Editing an antibody Fv against the endonuclease VapC

A glutamate projects from a helix of VapC, its negative charge set among greasy leucines. The target is this tRNA(fMet)-specific endonuclease from Cyanophyceae, and the binder is an antibody Fv. Nothing here is tested at the bench: all structures and effects on binding are computed.

Target sequence: MSSYCIDTSIFIENLCPDEQEGAATELVGQVLSGRIVIPCFAWAEIASVLRKKIRSGLLTEGEAGQLYSAFGELPIDYVDGEDIRERAWEMAQMYGLLTLYDAVFLAVAERERANYWTADTVFLKALVPKPSYVFALGGENERDG

Starting Fv: VH: EVQLVESGGGLVQPGGSLRLSCAASGLPLELSNMRWVRQAPGKGLEWVSLITLKGKTKYADSVKGRFIISRHNSKNILYLQMNSLRAEDTAVYFCARSLGLIGAHVWGQGTAVTVSA VL: DIQLTQSPSFLSASVGDRVTITCRASQGISSYLAWYQQKPGRAPKLLIYAAKILQSGVPSRFSGSGSGTVFTLTISSLQPEDFATYYCQQHYTSKWTFGQGTKLEIK

Folding the sequences together gives this model.
């Protein structure tokens, strides 16, 4: 089936208490059925958000451990490479991005022929022209029927 | 460790009212998505209500307009106000904490409500 | 609303048997399917979430599979403590629904 590259914030919205209705929930359900490919550093981003939620009282230590273990059981392909690093640098320059983190997701999605989903409207507005594999959650990003 | 303890169940006549409580420890309820789920005698589980982290509430169609979910932040207690009770509301009522990816991983022991004349 | 139908409703089996319980959803729910075990007079206990992920502390003889509309819970070798009622539950929407339950009895 399809390969997915998922922005970290979309995973977090479905792992932790928030308003988890609509498109984000449906997307994570599809991702759980398909191939997940993300940058290697994204693992640490997700883990760090779980740690911050313990500190803020949103999660107990035990709950965060359960979510951490559950995330680790997902069949995620973590990718890196000199070609990804070089491509991400080019994309950051092309789109005028301040940092590389978002550009690394784009480079991974491009190399892996994965559909990249994000809810970050500021990032999406910077992508002119928007790559064909990039989809916005909650707008024109709904799959064509 | 999160623990949930329900109380306030009892015998009530049709048309009456009852308020259930769910006392929580190990986590502030104001930072939690919480649910009520019920089970009629000899029957299966039925979702009743949800209150989200941000205070949004949702109800099963069978109780909408009669039941009100709420919480008292300083007491760390979740409530279910049940009005206009009917015989079909007779059940054990559980409160539960849920996380989106995991579902309901923490349950209370339940409190029994009997609606009969 | 999303309806879940379990089969069978009742199952009689012996210690050591392999059993399979099926849950069918009235529409696609992707992998947002949980399984619970409940013993008389007790609260449900989460066994499996996301159709196939084993909850921490649940024995490895339990497994789940499926996606979309058809899901299964399998117990590879029944133990005495496994005789209980089993429920499937969708958490694809905030309006949760549960299957009618499968009572597993010793025989």
């Amino acid at each position: 089936m399809s390969s997915y590259c998922i922005d970290t914030s979309i995973f977090i919205e479905n792992l932790c208490p928030d308003e988890q209705e609509g498109a984000a929930t449906e997307l994570v359900g599809q991702v759980l059925s398909g191939r997940i490919v993300i940058p290697c550093f994204a693992w640490a981003e997700i883990a760090s958000v779980l740690r911050k939620k313990i500190r803020s009282g949103l999660l107990t230590e035990g709950e965060a451990g359960q979510l951490y273990s559950a995330f680790g059981e997902l069949p995620i392909d973590y990718v890196d490479g000199e070609d990804i690093r070089e491509r991400a640098w080019e994309m950051a320059q092309m789109y005028g991005l301040l940092t590389l983190y978002d550009a690394v997701f784009l480079a991974v999605a491009e190399r892996e022929r994965a559909n990249y989903w994000t809810a970050d409207t500021v990032f999406l507005k910077a992508l002119v022209p928007k790559p064909s594999y990039v989809f916005a959650l909650g707008g024109e990003n709904e799959r064509d029927g | 460790e999160v623990q949930l303890v329900e109380s306030g169940g009892g015998l009530v006549q049709p048309g009456g009212s009852l308020r259930l409580s769910c006392a929580a420890s190990g986590l502030p309820l104001e930072l939690s998505n919480m649910r009520w789920v019920r089970q009629a005698p000899g029957k299966g589980l039925e979702w009743v209500s949800l209150i989200t982290l941000k205070g949004k509430t949702k109800y099963a169609d069978s109780v909408k307009g009669r039941f009100i979910i709420s919480r008292h932040n300083s007491k760390n207690i979740l409530y279910l106000q049940m009005n206009s009770l009917r015989a079909e509301d007779t059940a054990v009522y559980f409160c539960a904490r849920s996380l989106g990816l995991i579902g309901a991983h923490v349950w209370g022991q339940g409190t029994a409500v009997t609606v009969s004349a | 609303d999303i309806q879940l139908t379990q089969s069978p409703s009742f199952l009689s089996a012996s210690v050591g048997d392999r059993v399979t319980i099926t849950c069918r959803a009235s529409q696609g729910i992707s992998s947002y399917l949980a399984w619970y075990q409940q013993k008389p007079g007790r609260a449900p206990k989460l066994l499996i979430y996301a159709a196939k992920i084993l909850q921490s502390g649940v024995p490895s003889r339990f497994s789940g599979s499926g996606s979309g509309t058809v899901f299964t819970l399998t117990i590879s070798s029944l133990q005495p403590e496994d005789f209980a009622t089993y429920y499937c539950q969708q958490h694809y929407t905030s309006k949760w629904t549960f299957g009618q339950g499968t009572k597993l009895e010793i025989k």

Binder residues carry H: or L: for the heavy or light chain, and target residues have no prefix. Numbering is sequential along each chain, not a standard antibody scheme. The glutamate is E63, near L58, L59 and L67. The site also includes a loop from L15 to E21 and a helix bearing T25, E26 and G29. Each design is made from the best so far, called the working design.

Compared with the starting Fv, the binder carrying H:R97D+H:I102F+L:Y49H shows a large loss of predicted affinity. Originally, H:R97 in CDR-H3 forms a salt bridge with E63 and hydrogen-bonds to the L58 backbone, H:I102 rests against Q66 and L67, and framework residue L:Y49 meets A70. The variant cannot be placed reliably, so its contacts are unknown. Aspartate could repel E63, but the three edits cannot be judged separately.

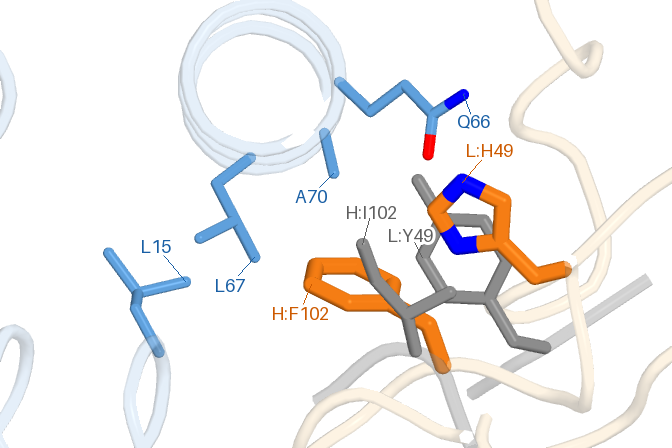
H:I102F and L:Y49H near L15, Q66, L67 and A70, with old side chains gray, new ones orange and target residues blue. Throughout, dashed lines are the polar contacts of just the one model drawn; some don't hold up in repeat predictions, and the text doesn't count them.

The binder bearing L:Y92G is predicted to underperform the working design. The CDR-L3 tyrosine only brushes T25 and E26, and glycine grazes T25 and G29. A salt bridge appearing between L:K52 and E73 does not rescue the design. With so little contact lost, the cost may come from glycine loosening the loop.

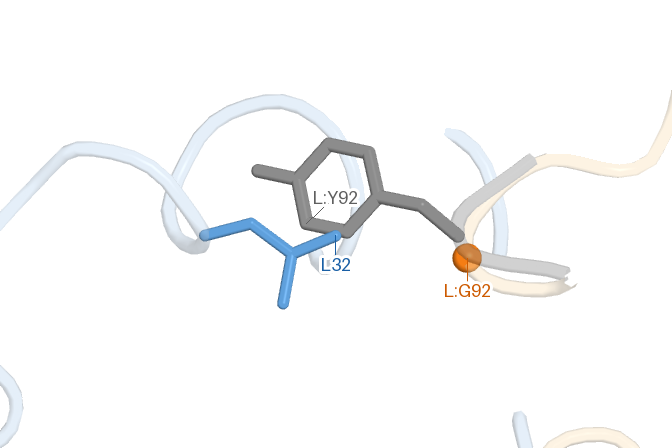
L:Y92G near L32, with the old binder laid onto the new pose.

Introduce H:R97P and what you get is a steep decline in predicted binding, with no dependable placement on the target. Proline can neither pair with E63 nor donate a hydrogen bond to L58, and it may distort the base of CDR-H3. This single edit suggests that the arginine is an anchor.

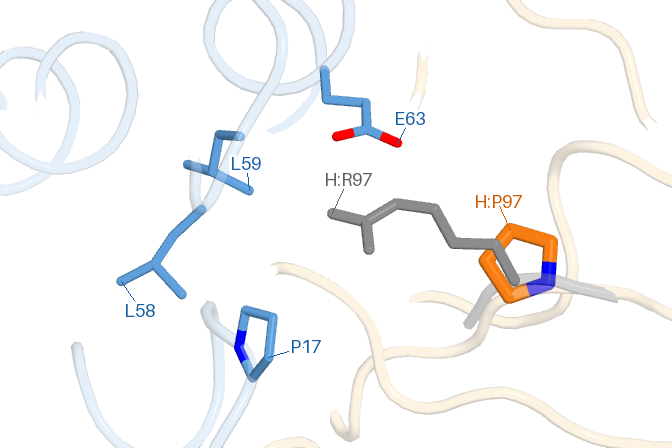
H:R97P near P17, L58, L59 and E63, with the variant laid onto the earlier design's pose.

The predicted effect of H:G100P+L:S30N+L:Y92K on affinity is beneficial. In CDR-H3, a glycine that skims N14, L15 and Q20 becomes a proline nestled against P17 and Q20. In CDR-L1, asparagine sits more firmly on G29 than serine does. L:K92 turns a glancing contact with E26 into a salt bridge. Added surface, a stiffer loop and charge pairing could each help, though none is isolated. All three edits enter the working design.

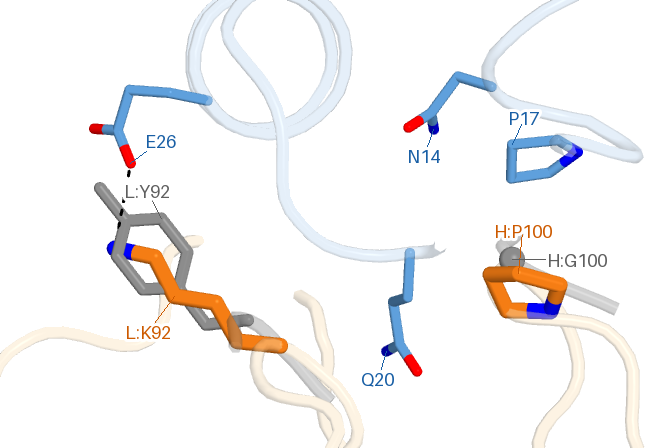
H:G100P and L:Y92K with N14, P17, Q20 and E26.

For the H:N33D+H:A104I+L:Q55D variant, the modelled interface binds worse. H:D33 in CDR-H1 lies at the fringe of D18 and E19, where asparagine brushes P17 and D18. Position H:104 makes no lasting contact either way, and L:D55 in CDR-L2 keeps the hydrogen bond to Q66. Nearby packing shifts, with H:L99 trading L59 for L67 and H:P100 leaving Q20. Placing an acid beside an acidic loop is a plausible but unproven cause.

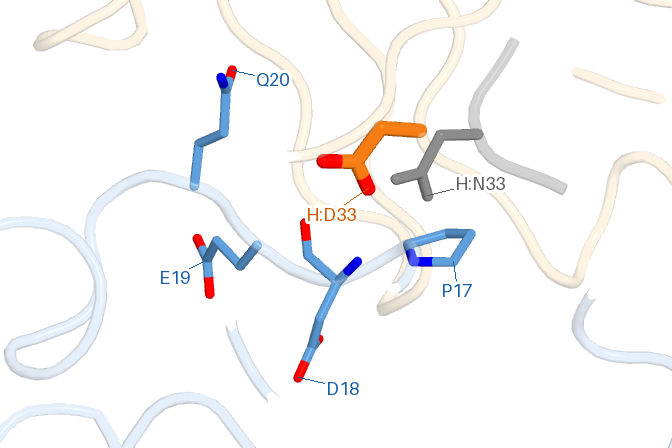
H:N33D beside P17, D18, E19 and Q20.

Against the working design, the binder carrying H:K58Y+H:R97N+L:T93H shows a large drop in computed affinity. The edits remove the salt bridges from H:K58 to E21 and from H:R97 to E63, and replace a threonine that lightly meets Q20 and E21. No trustworthy pose emerges. Asparagine is short and neutral, so the result fits a need for arginine at H:97, although the other edits could contribute.

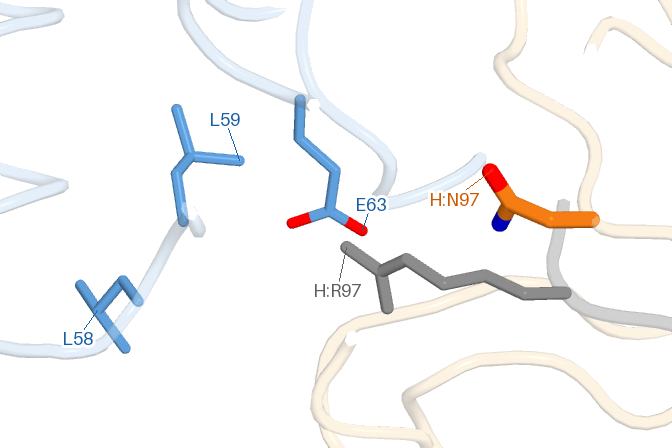
H:R97N near L58, L59 and E63.

The binder bearing H:L53I is expected to perform much like the working design. This CDR-H2 leucine has only marginal contact with D18 and L58, while isoleucine leans on P17. Moving a branch on a similarly sized hydrophobic side chain seems to offer little, and leucine stays.

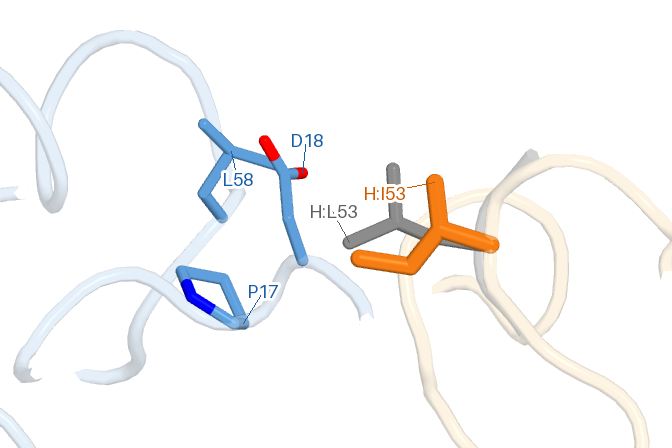
H:L53I among P17, D18 and L58.

Introduce H:P28H+H:K54R+L:Y32W and the prediction is no real shift in binding. Histidine in CDR-H1 grazes G57 just as proline does. H:R54 in CDR-H2 adds a salt bridge to the existing contact with D18. In CDR-L1, tryptophan extends the tyrosine's coverage of T25 and G29 to V28, but keeps only the T25 backbone hydrogen bond, losing the one to G29. H:R97 also lies less snugly against E63. Gains and losses may cancel, and none of the edits is kept.

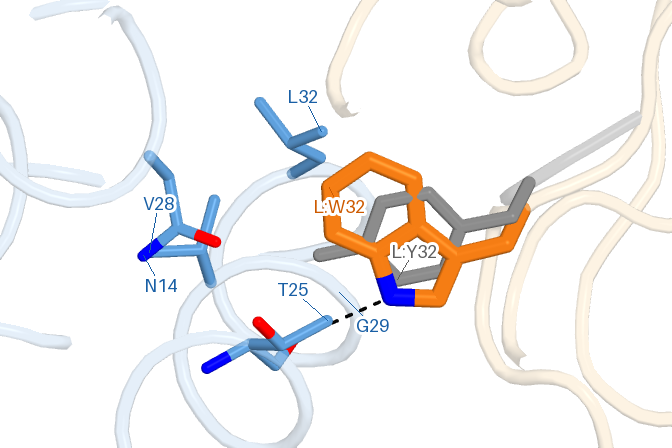
L:Y32W with N14, T25, V28, G29 and L32.

No appreciable effect on affinity is expected from L:Q55H. Histidine preserves the glutamine's hydrogen bond to Q66 and adds some packing there. Either polar side chain appears adequate, so the working design is unchanged.

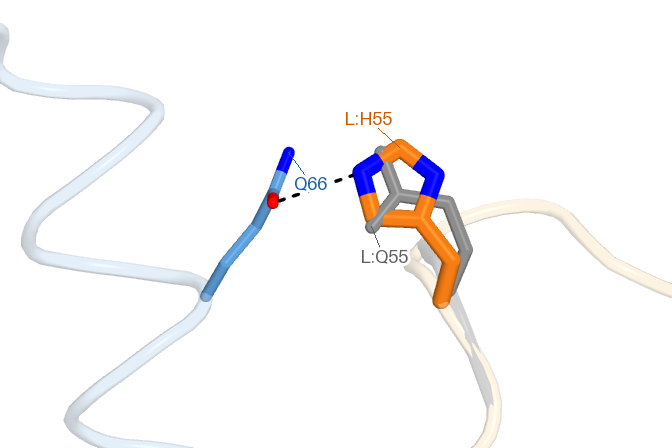
L:Q55H beside Q66.

For the H:L53M variant, the interface is predicted to bind worse. Methionine settles against L58, which leucine hardly reaches. The contacts do not explain the decline, though ordering a flexible side chain can carry a cost.

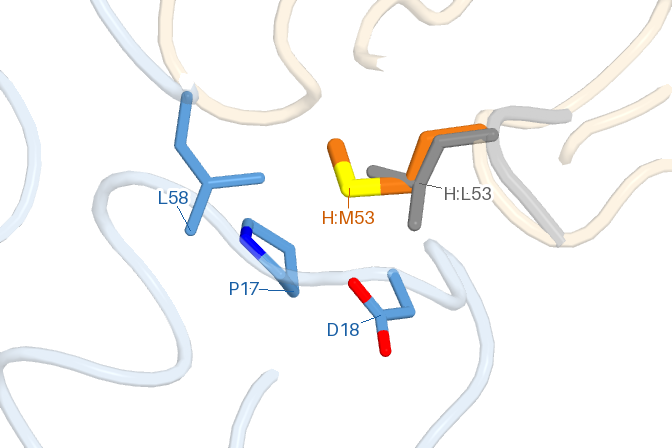
H:L53M near P17, D18 and L58.

Relative to the working design, the binder carrying L:N30T shows a gain in predicted affinity. Both residues rest on G29, whose lack of a side chain lets the binder approach the helix closely. The visible changes are elsewhere: H:N33 and H:L50 now meet E19, H:R35 forms a salt bridge with it, and L:I53 leaves A70. Compact, branched threonine may subtly reseat the Fv. The edit is carried forward.

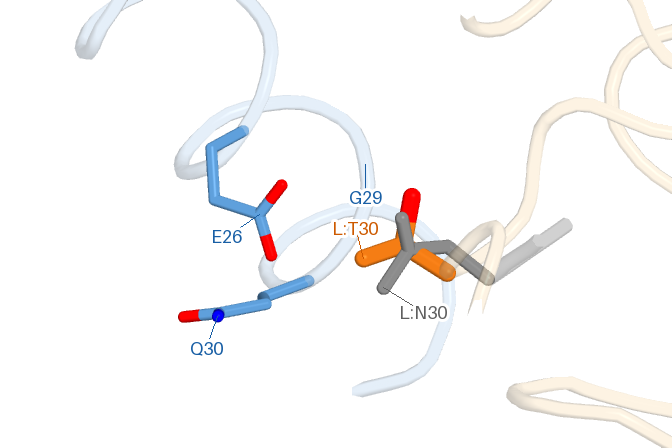
L:N30T with E26, G29 and Q30.

The binder bearing H:P28S+H:L99V+L:Y32F is computed to fall short of the working design. Serine gives up a faint contact with G57. In CDR-H3, leucine presses on P17 and L59, whereas the shorter valine only skims L15, L59 and E63. Phenylalanine still covers T25 and G29 but, lacking a hydroxyl, loses both backbone hydrogen bonds. H:L101 gains L67, and H:N33 loses E19. Poorer filling and missing hydrogen bonds are both credible causes.

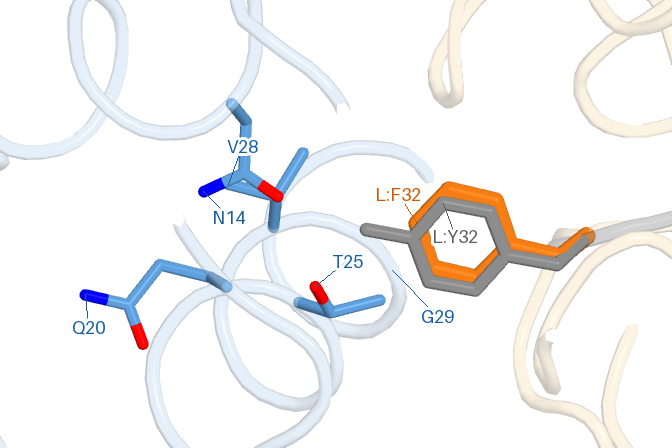
L:Y32F with N14, Q20, T25, V28 and G29.

Introduce H:L53R and predicted binding stays about the same. In the working design, leucine now contacts P17 and D18. Arginine lies along P17 and L58 and pairs with D18, but H:R97 loses packing against E63 and L:S94 loses its hydrogen bond to E21. These losses may offset the new salt bridge, and leucine again stays.

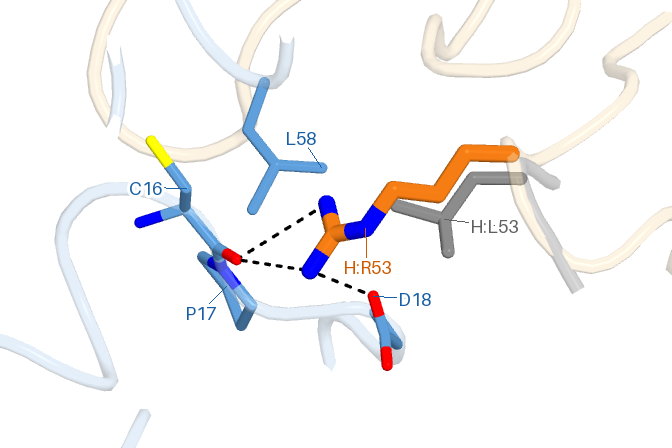
H:L53R among C16, P17, D18 and L58.

The expected effect of L:I53V on affinity is detrimental. The CDR-L2 isoleucine reaches L74, while valine, one carbon smaller, merely brushes A70. This hydrophobic contact probably needs the extra length.

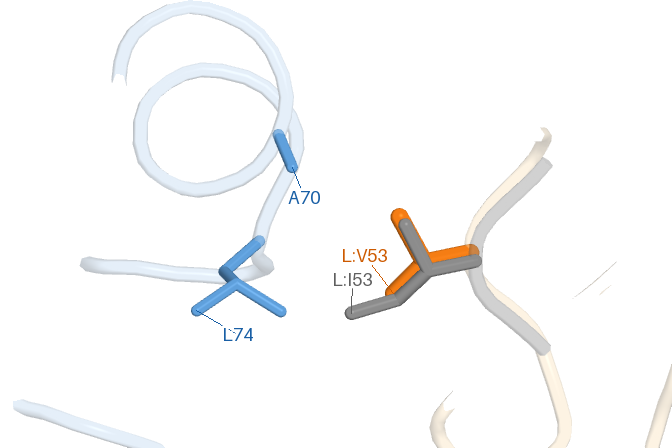
L:I53V near A70 and L74.

For the H:K58Y variant, the modelled interface binds better. The CDR-H2 lysine's salt bridge to E21 disappears, and tyrosine makes no persistent target contact. L:H91 gains a backbone hydrogen bond with Q20, while H:N33 loses its contacts with P17 and E19, and H:R35 its salt bridge to E19. These changes do not readily explain the gain. The edit is kept, and its success alone points toward H:R97N or L:T93H as the trouble in the earlier combination.

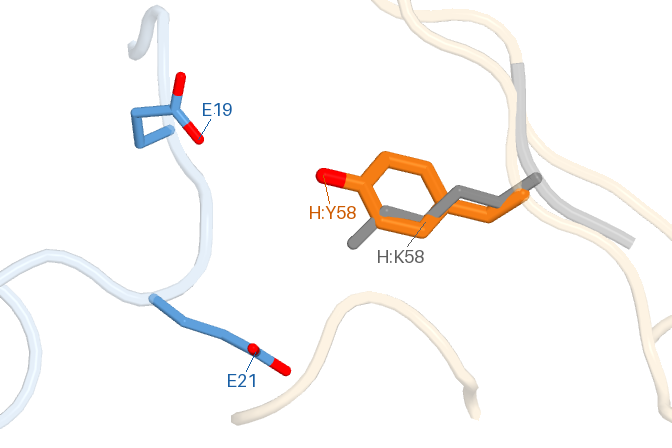
H:K58Y near E19 and E21.

The best design overall therefore carries H:K58Y+H:G100P+L:S30T+L:Y92K relative to the start. It is predicted to bind far better than the starting Fv, with moderate confidence in the modelled interface.

Final Fv: VH: EVQLVESGGGLVQPGGSLRLSCAASGLPLELSNMRWVRQAPGKGLEWVSLITLKGKTYYADSVKGRFIISRHNSKNILYLQMNSLRAEDTAVYFCARSLPLIGAHVWGQGTAVTVSA VL: DIQLTQSPSFLSASVGDRVTITCRASQGITSYLAWYQQKPGRAPKLLIYAAKILQSGVPSRFSGSGSGTVFTLTISSLQPEDFATYYCQQHKTSKWTFGQGTKLEIK

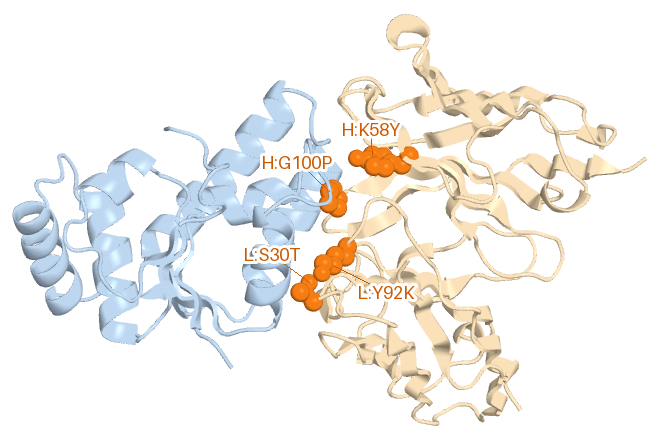
The final complex, with the target pale blue, the binder pale orange and side chains that differ from the start as orange spheres.

Above all, the predictions favor arginine at H:97, linking E63 to the L58 backbone, with H:H105 also hydrogen-bonding to E63. Around it, they favor hydrophobic side chains with enough reach: H:L31 at L58, H:L99 at L59, H:L101 at L15, H:I102 at L67 and L:I53 at L74. The helix around G29 suits compact L:T30 and an aromatic hydrogen-bond donor at L:32. Proline at H:100 against P17 and lysine at L:92 opposite E26 are favored as part of a group, and tyrosine is preferred to lysine at H:58.

The predictions discourage replacing H:R97, shortening L:I53, and putting glycine at L:92 or methionine at H:53. Less certainly, they discourage shortening H:L99, removing the L:Y32 hydroxyl or adding an acid near D18 and E19. Salt bridges to the acidic loop appear optional, since adding one at D18 brings no net predicted gain and the best design does without the one to E21.